Antibody design against an EfeO-type cupredoxin-like domain

The site on this EfeO-type cupredoxin-like protein from Actinomycetota poses a problem of mixed chemistry. Acidic and basic side chains surround a few hydrophobic residues on its strands, so an antibody must cover nonpolar surface while satisfying nearby charges and exposed backbone. All structures and outcomes here are computed predictions, not measurements.

Target sequence: MKIRKCTGIVMAALLLISCGGSAEKKAVAPPMDGVVRVTTYDSQKFDAEMYEAEEGLVKIEYLLDGFQSHTLVIEGMEDDFKLEVGDEKTALGEIELKAGRYILYCDIAGHRTSGMEAKLLVS

Starting antibody Fv: VH: QVQLKESGPGLVAPSQSLSITCTVSGFSLTSNAVNWIRQPPGKGLEWLGMIFTGGRTFYNSALKSRLSITKDNSKSQVFLKMNSLQTDDTARYYCARENQLEPGRYAIDYWGQGTLVTVSA VL: DIQMTQTTSSLSASLGDRVTISCRASHDIEGFLNWYQQKPDGTLKLLIYYAKKLVSGVPSRFSGSGSGTDYSLTISNLEQEDVATYFCQQDYGTSHTFGGGTKLEIK

Predicted structure:
């Protein structure tokens, strides 16, 4: 399709046909500055065993690469912070944290012991 | 009351594997992480590794290839395995409870008595 | 791993003295430092966590100080029961390494 204007094409300008391509093909943008990104999967894993943040208002972006629902909570602070992903593939949250060592985990039964547990170092 | 007790083989030949069981009481392994530490006779403490409540492990990087820490929450037991023992692995081996004393502040608050392991030909 | 150094391996002092035990980290550990006491019979006890926080039930003559890479344990008004070896430990990194210990004796 070379005549449409929903897309850029060099002439022979080719506009790419996939104006409405699947959302799953879209590349994930880099993490925003000052935001801790935690990615989770249907394999019940996080993408790292440790994350780092600066003391103060800590911003966390929780991303699902998959279809299975997951939560993200902080050990000892489950009433103060909880993110959920599943149908929505991203969740954003923030919490005031003093310098310290924190533990992130998924509170869905069985998910923590399957590997959804990581260290968050706030300094 | 919180107690940890190590049970190990006592004497082990070089090149063999070490297995030590830590049996805990007075707390749940689903509530607290457990650390393993050793002390060679007349020397200082060497951190070996730990297991979090959810089962994630961290290890001393110099020993990681020889170590495995596992647990059975229902039996209140934590297991240390170390392969390829040599005489300089002779030490008292401790398991110890880590506790969150306040948000973001963890430390070891209870130690076992330790079990002596001698590696000798 | 982060290395922890206690350069003084043994120290003698008199009853009633003020003593300071030093601990240095190879990396800035942001106050993630604990102090432990090992009595001569081998029993271990937490004294100080997060560099400066005194554990409940530990005598107030114990105090912690420092920041960055340099930390200290101070014992004021030294008592006979303070005869022990003192270890620092960092829990900043993925490995939670100990210092070599400082043996304290009363002369």
């Amino acid at each position: 399709m070379k005549i449409r204007k929903c897309t850029g094409i060099v002439m022979a300008a080719l506009l790419l046909i996939s104006c409405g391509g699947s959302a799953e093909k879209k590349a994930v943008a880099p993490p925003m500055d000052g935001v801790v990104r935690v990615t989770t999967y249907d394999s019940q894993k996080f993408d790292a065993e440790m994350y780092e943040a600066e003391e103060g208002l800590v911003k966390i972006e929780y991303l699902l690469d998959g279809f299975q629902s997951h939560t993200l909570v902080i050990e000892g602070m489950e009433d103060d912070f909880k993110l959920e992903v599943g149908d929505e593939k991203t969740a954003l949250g923030e919490i005031e944290l003093k310098a310290g060592r924190y533990i992130l985990y998924c509170d869905i039964a069985g998910h923590r012991t399957s590997g959804m547990e990581a260290k968050l170092l706030v300094s | 009351q919180v107690q940890l007790k190590e049970s190990g083989p006592g004497l082990v030949a070089p090149s063999q594997s070490l297995s030590i069981t830590c049996t805990v009481s007075g707390f749940s392994l689903t509530s607290n992480a457990v650390n393993w530490i050793r002390q060679p006779p007349g020397k200082g403490l060497e951190w070996l590794g730990m297991i979090f409540t959810g089962g994630r492990t961290f290890y001393n990087s110099a020993l990681k290839s020889r170590l495995s820490i596992t647990k059975d929450n229902s039996k209140s037991q934590v297991f240390l395995k170390m392969n390829s023992l040599q005489t300089d692995d002779t030490a008292r081996y401790y398991c110890a409870r880590e506790n969150q004393l306040e948000p973001g502040r963890y430390a070891i608050d209870y130690w076992g008595q330790g079990t002596l392991v001698t590696v000798s030909a | 791993d982060i290395q922890m150094t206690q350069t003084t391996s043994s120290l003698s002092a008199s009853l009633g003295d003020r003593v300071t035990i030093s601990c240095r980290a190879s990396h800035d550990i942001e106050g993630f430092l604990n102090w432990y006491q090992q009595k001569p019979d081998g029993t271990l006890k937490l004294l100080i966590y997060y560099a400066k926080k005194l554990v409940s039930g530990v005598p107030s003559r114990f105090s912690g100080s420092g920041s960055g890479t340099d930390y200290s344990l101070t014992i004021s008004n030294l008592e006979q029961e303070d005869v022990a070896t003192y270890f620092c430990q960092q829990d900043y990194g993925t490995s939670h390494t100990f210092g070599g210990g400082t043996k304290l004796e009363i002369k």

Numbering runs sequentially along each chain. Antibody residues are marked heavy or light, and unmarked residues belong to the target. Initially, CDR-H2 lies against Glu49 and Glu117, CDR-H3 engages Arg101 and Glu75, and the light chain covers Ala99, Met50 and the C-terminal strand. The starting design is the first running best.

1. Lysine in place of heavy Arg56, with valine in place of heavy Arg105, is predicted to weaken binding greatly. Heavy Arg56 forms a salt bridge with Glu49 and hydrogen bonds to the backbone of Gly115 and Glu117, while heavy Arg105 bonds to the Ala99 backbone. The mutant cannot be placed reliably, and either edit could be responsible.

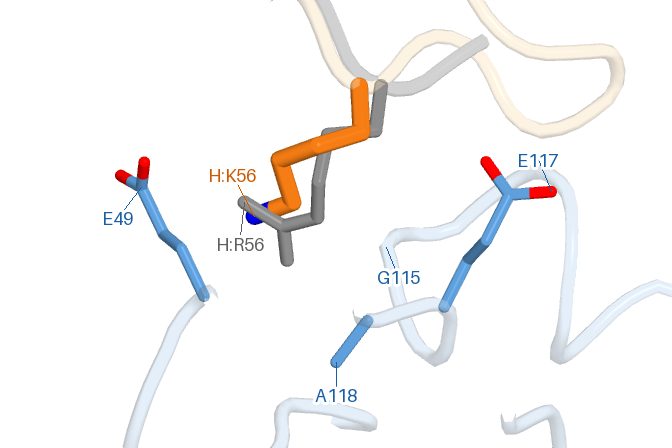
Lysine in place of heavy Arg56 near Glu49, Gly115 and Glu117, with the old side chain gray, the new one orange and target residues blue. The close-ups each come from a single predicted structure, whose polar contacts are dashed; the description keeps to bonds found in a majority of the models.

2. With aspartate in place of heavy Thr53 and histidine in place of heavy Arg105, predicted affinity decreases. The original residues hydrogen bond to Arg112 and the Ala99 backbone, respectively. Aspartate might pair with Arg112, but Glu117 is also close, and the binding mode is too uncertain to test either idea.

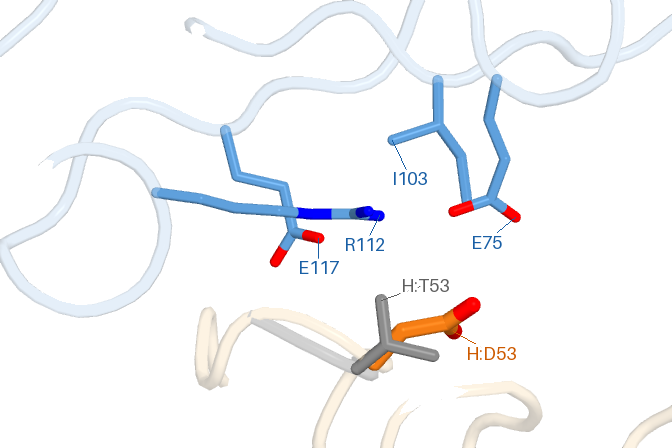
Aspartate in place of heavy Thr53, with Glu75, Arg112 and Glu117.

3. Glycine in place of heavy Thr53 and threonine in place of heavy Arg56 make the modelled interaction much stronger. The Arg112 hydrogen bond and Glu49 salt bridge disappear, but heavy Thr56 still rests against Glu49 and bonds to both the side chain and backbone of Glu117. Heavy Phe52 also gains contact with Lys119. Smaller residues may let CDR-H2 settle more closely, and both edits enter the running best.

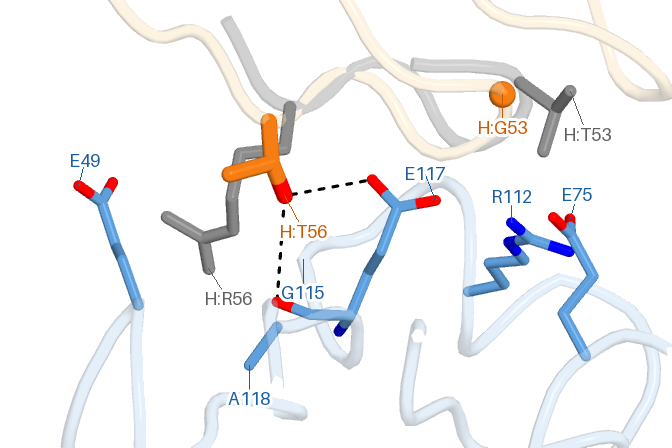
Threonine in place of heavy Arg56 and glycine in place of heavy Thr53, with Glu49, Arg112 and Glu117.

4. Arginine in place of both light Glu30 and light Lys53 is expected to help. In CDR-L1, light Glu30 sits near the similarly charged Glu55. Arginine only grazes Glu55 and Ser123, so relief of repulsion is a plausible explanation. Light position 53 makes no lasting contact with either side chain. Both edits are carried forward.

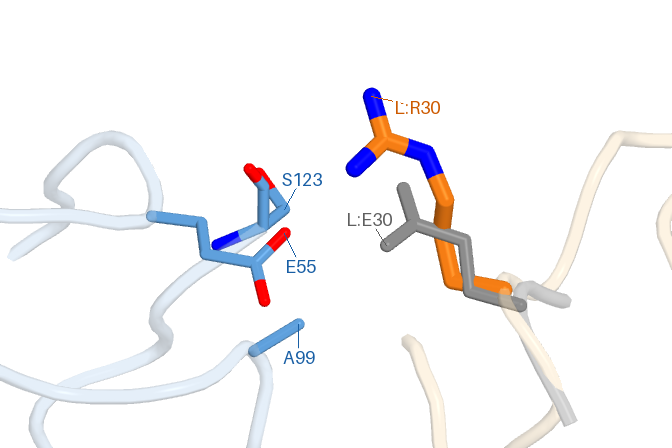
Arginine in place of light Glu30, with Glu55, Ala99 and Ser123.

5. Glycine in place of heavy Ser31, with serine in place of light Gly93, is far inferior by the score. Before and after, these positions only brush Glu75 and Lys119, respectively, and a faint touch on Leu121 is lost. The contacts do not explain so large a change, though CDR-L3 may need glycine's backbone freedom.

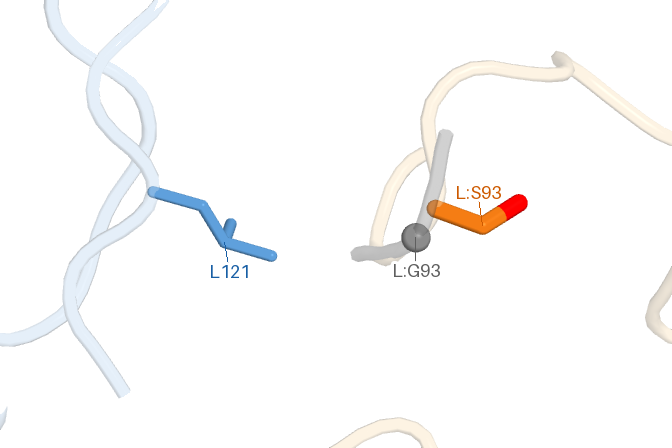
Serine in place of light Gly93, beside Leu121.

6. Given glutamine in place of heavy Phe52 and arginine in place of light Tyr92, predicted affinity decreases sharply. The phenylalanine ring lies against Arg101, Ile103, Glu117 and Lys119. Glutamine hydrogen bonds to Glu117 but gives up Arg101 and Ile103, while light Arg92 loses the tyrosine's packing on Ser123. Contacts with Ala99 and Met50 also go. A new salt bridge from light Asp91 to Arg101 apparently cannot replace the lost packing.

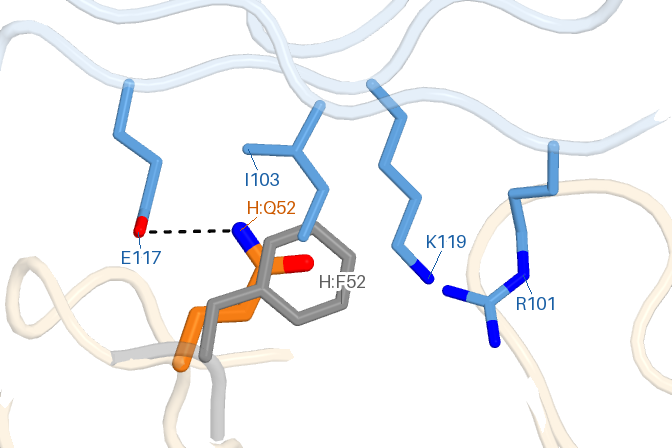
Glutamine in place of heavy Phe52, with Arg101, Ile103, Glu117 and Lys119.

7. Arginine in place of heavy Thr56 and aspartate in place of light Arg30 are expected to hurt considerably. The arginine recovers its Glu49 salt bridge and backbone bonds, but lacks threonine's bond to the Glu117 side chain. The aspartate returns negative charge to the neighbourhood of Glu55. Either could contribute, and restoring a salt bridge does not guarantee a gain.

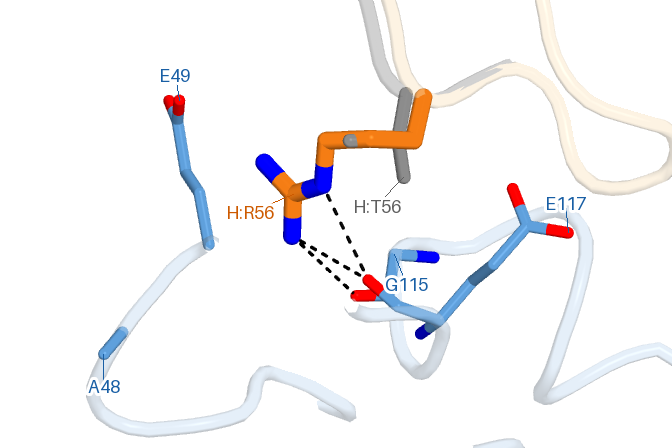
Arginine in place of heavy Thr56, with Glu49, Gly115 and Glu117.

8. The modelled interaction gets much weaker with serine in place of both heavy Phe58 and heavy Tyr106. The first serine no longer reaches Lys119. The second barely meets Arg101, giving up Ile103 and the hydrogen bond to Glu75. CDR-H2 loses further contacts with Glu49 and Glu117, despite some light-chain gains. Serine is probably too short to stand in for these rings.

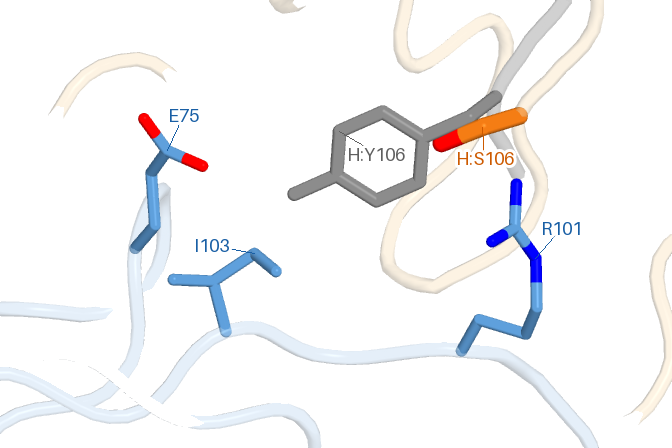
Serine in place of heavy Tyr106, with Glu75, Arg101 and Ile103.

9. Arginine in place of heavy Gly53, together with threonine in place of light Arg30, is predicted to weaken binding substantially. Where glycine hardly meets the target, arginine forms a salt bridge with Glu75 but also presses against the positive Arg112. Repulsion or crowding may outweigh the new pairing, and light Thr30 offers no positive charge toward Glu55.

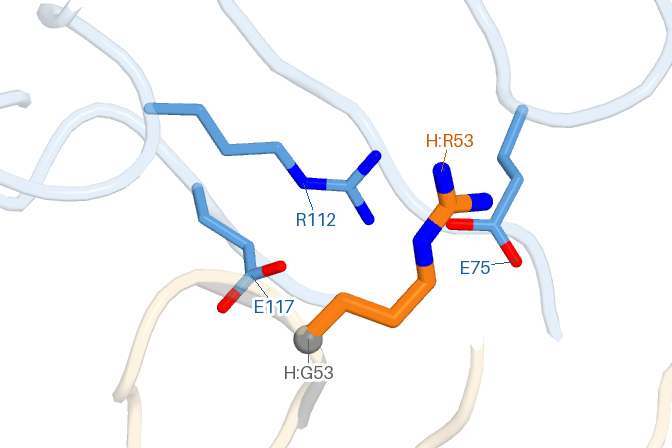
Arginine in place of heavy Gly53, with Glu75, Arg112 and Glu117.

10. With arginine in place of heavy Thr56 and tryptophan in place of light Phe32, predicted affinity decreases steeply. No dependable complex emerges. The edits remove the threonine that bonds to Glu117 and enlarge the ring lying on Ala99 and Gly100. Heavy Arg56 is compatible with a defined pose in mutant 7, which casts some suspicion on the tryptophan.

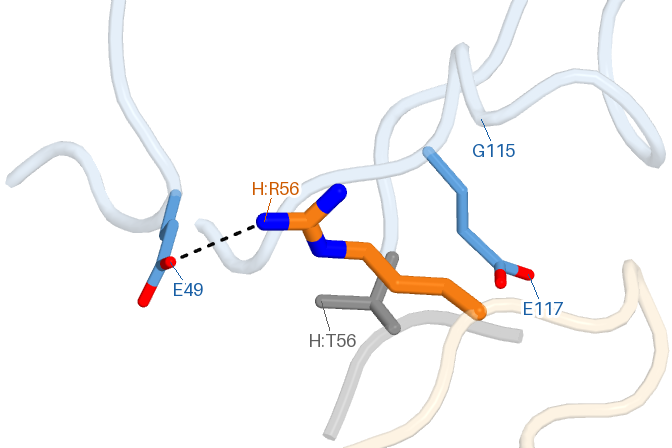
Arginine in place of heavy Thr56, near Glu49, Gly115 and Glu117.

11. Histidine in place of heavy Gly54 and arginine in place of heavy Thr57 are expected to hurt badly. The glycine bonds to Glu117 through its backbone, whereas the threonine only skims Glu49. The mutant's pose is unresolved, but a side chain at heavy position 54 could plausibly crowd this close backbone approach.

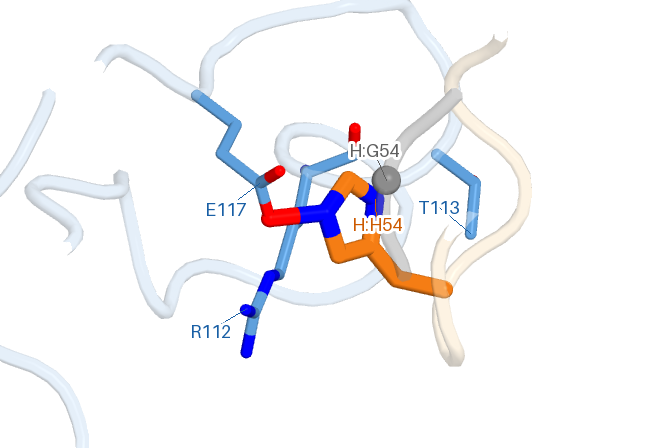
Histidine in place of heavy Gly54, with Arg112, Thr113 and Glu117.

12. Methionine in place of heavy Tyr106, with aspartate in place of light Gly93, makes the modelled interaction far weaker. Methionine keeps contact with Arg101 but loses Ile103 and the Glu75 hydrogen bond. Light Asp93 makes a backbone bond to Lys119, yet heavy Phe52 and Phe58 both lose their packing on that lysine. A flexible hydrophobic chain seems a poor substitute for tyrosine, though the aspartate may share the blame.

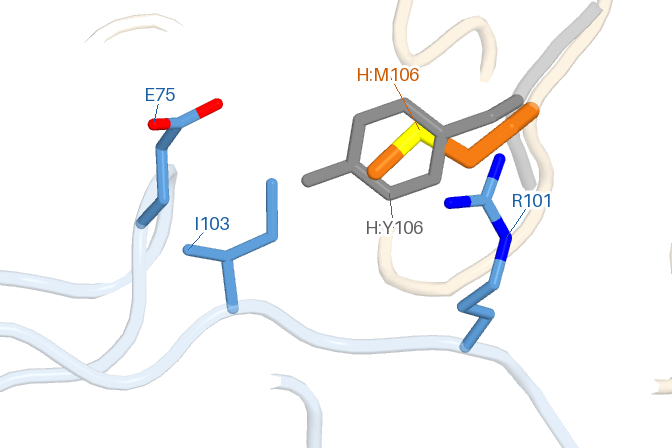
Methionine in place of heavy Tyr106, with Glu75, Arg101 and Ile103.

13. Arginine in place of heavy Phe52 and valine in place of heavy Gly53 are predicted to weaken binding severely. The mutant has no trustworthy placement. Arginine would put positive charge where the ring lies between Arg101 and Lys119, and valine would add bulk near Thr113 and Glu117. Either might unseat CDR-H2.

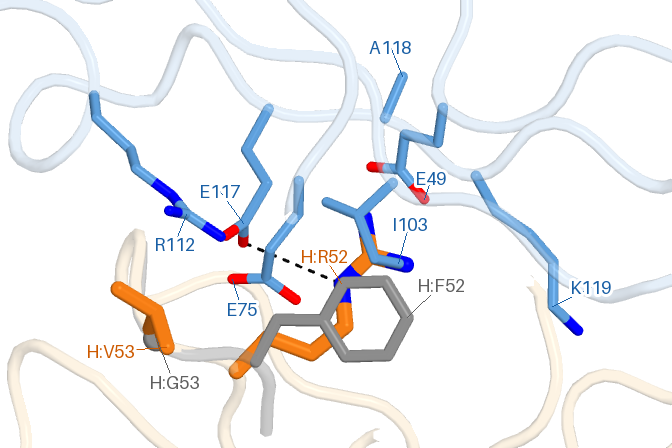
Arginine in place of heavy Phe52 and valine in place of heavy Gly53, with Ile103, Arg112, Glu117 and Lys119.

14. Asparagine in place of heavy Ser31, with phenylalanine in place of heavy Tyr106, is inferior by the score. Phenylalanine preserves the packing on Arg101 and Ile103 but cannot hydrogen bond to Glu75, and the asparagine loses serine's marginal contact there. Light His96 gains a bond to Arg101. The loss is milder than with serine or methionine at heavy position 106, suggesting that ring and hydroxyl both matter, although the accompanying edits differ.

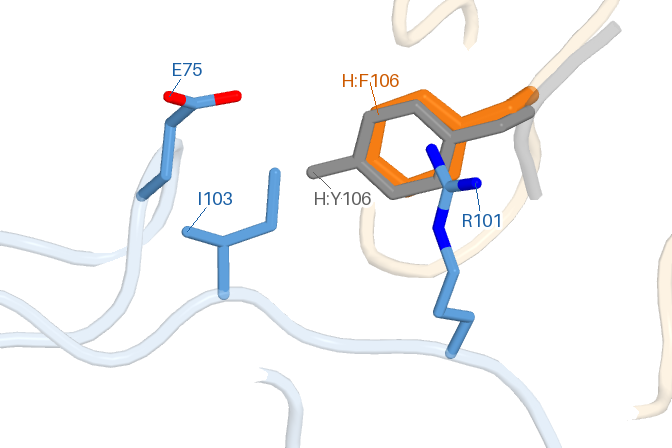
Phenylalanine in place of heavy Tyr106, with Glu75, Arg101 and Ile103.

15. Predicted affinity decreases greatly with tyrosine in place of heavy Gly54 and isoleucine in place of light Gly93. The glycines lie against Glu117 and near Lys119, respectively, and the mutant finds no convincing pose. As in mutants 5, 11 and 12, there may be too little room or backbone freedom for a side chain.

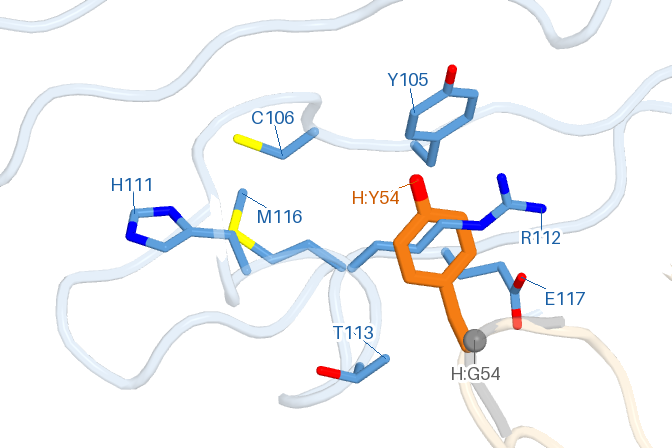
Tyrosine in place of heavy Gly54, laid onto the earlier design's pose near His111, Arg112, Thr113 and Glu117.

16. Tyrosine in place of heavy Gln100 and threonine in place of heavy Ala107 are predicted to strengthen binding. Glutamine's bond to the Glu75 backbone gives way to a ring lying on Gly76, whose lack of a side chain leaves an accessible surface. Heavy position 107 has no persistent contact before or after. Heavy Tyr106 gains packing on Glu75 and light Thr94 a backbone bond to Lys119, while heavy Arg105 loses its bond to Ala99. Better packing may explain the gain, and both edits join the running best.

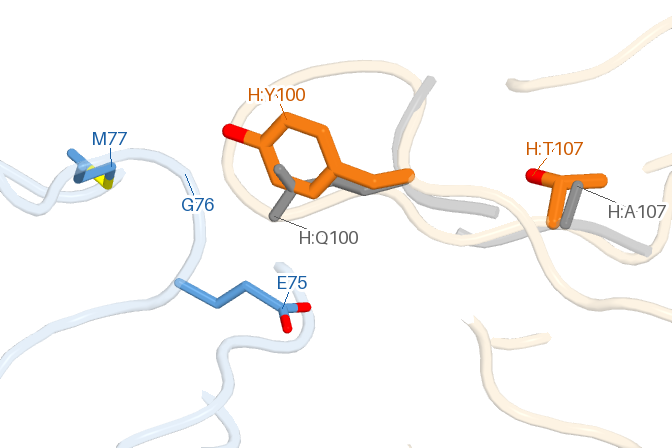
Tyrosine in place of heavy Gln100 and threonine in place of heavy Ala107, with Glu75, Gly76 and Met77.

17. Phenylalanine in place of heavy Tyr106, with arginine in place of light Tyr92, is expected to hurt a great deal. The edits remove the hydroxyl that bonds to Glu75 and the ring resting on Ser123, and the pose becomes uncertain. Each has appeared in an earlier unfavourable pair, but neither is tested alone.

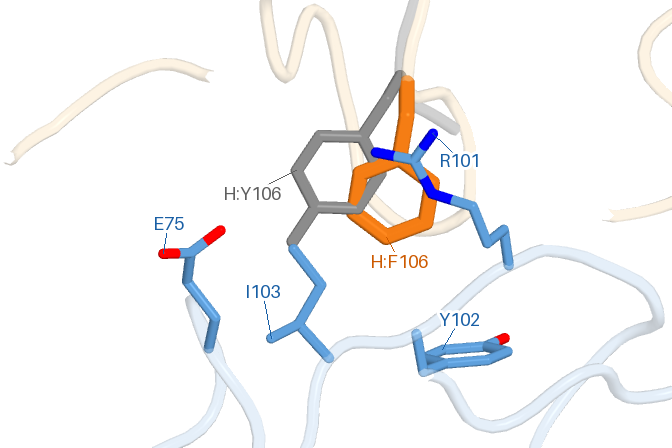
Phenylalanine in place of heavy Tyr106, laid onto the earlier design's pose with Glu75, Arg101 and Ile103.

The overall best is mutant 16, which carries heavy Gly53, Thr56, Tyr100 and Thr107 with light Arg30 and Arg53. Its predicted binding is far stronger than at the start, and its interface is confidently modelled.

Final antibody Fv: VH: QVQLKESGPGLVAPSQSLSITCTVSGFSLTSNAVNWIRQPPGKGLEWLGMIFGGGTTFYNSALKSRLSITKDNSKSQVFLKMNSLQTDDTARYYCARENYLEPGRYTIDYWGQGTLVTVSA VL: DIQMTQTTSSLSASLGDRVTISCRASHDIRGFLNWYQQKPDGTLKLLIYYAKRLVSGVPSRFSGSGSGTDYSLTISNLEQEDVATYFCQQDYGTSHTFGGGTKLEIK

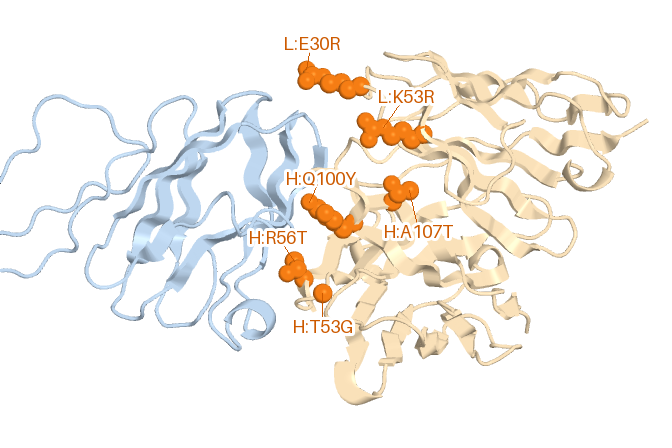
The final complex, with the target pale blue, the antibody pale orange and side chains that differ from the start as orange spheres.

Because the edits come in pairs, individual preferences remain inferences. The predictions favor an aromatic core, with heavy Phe52 and Tyr106 over Arg101 and Ile103, the tyrosine hydroxyl bonded to Glu75, and heavy Phe58 against Glu49 and Lys119. Further rings line the edges: heavy Tyr100 on Gly76, light Phe32 on Ala99 and Gly100, and light Tyr92 on Ser123.

At Glu117 they favor a compact CDR-H2, with glycines at heavy positions 53 to 55 and a short hydroxyl-bearing side chain at 56. Heavy Glu98 and the heavy Gly104 backbone hold Arg101, light Thr94 meets Met50 and Lys119, and light Arg30 forms a salt bridge with Glu55 in the final model. The things to avoid are bulk at heavy positions 53 and 54 or light position 93, negative charge near Glu55, and trading aromatic packing for small or charged side chains.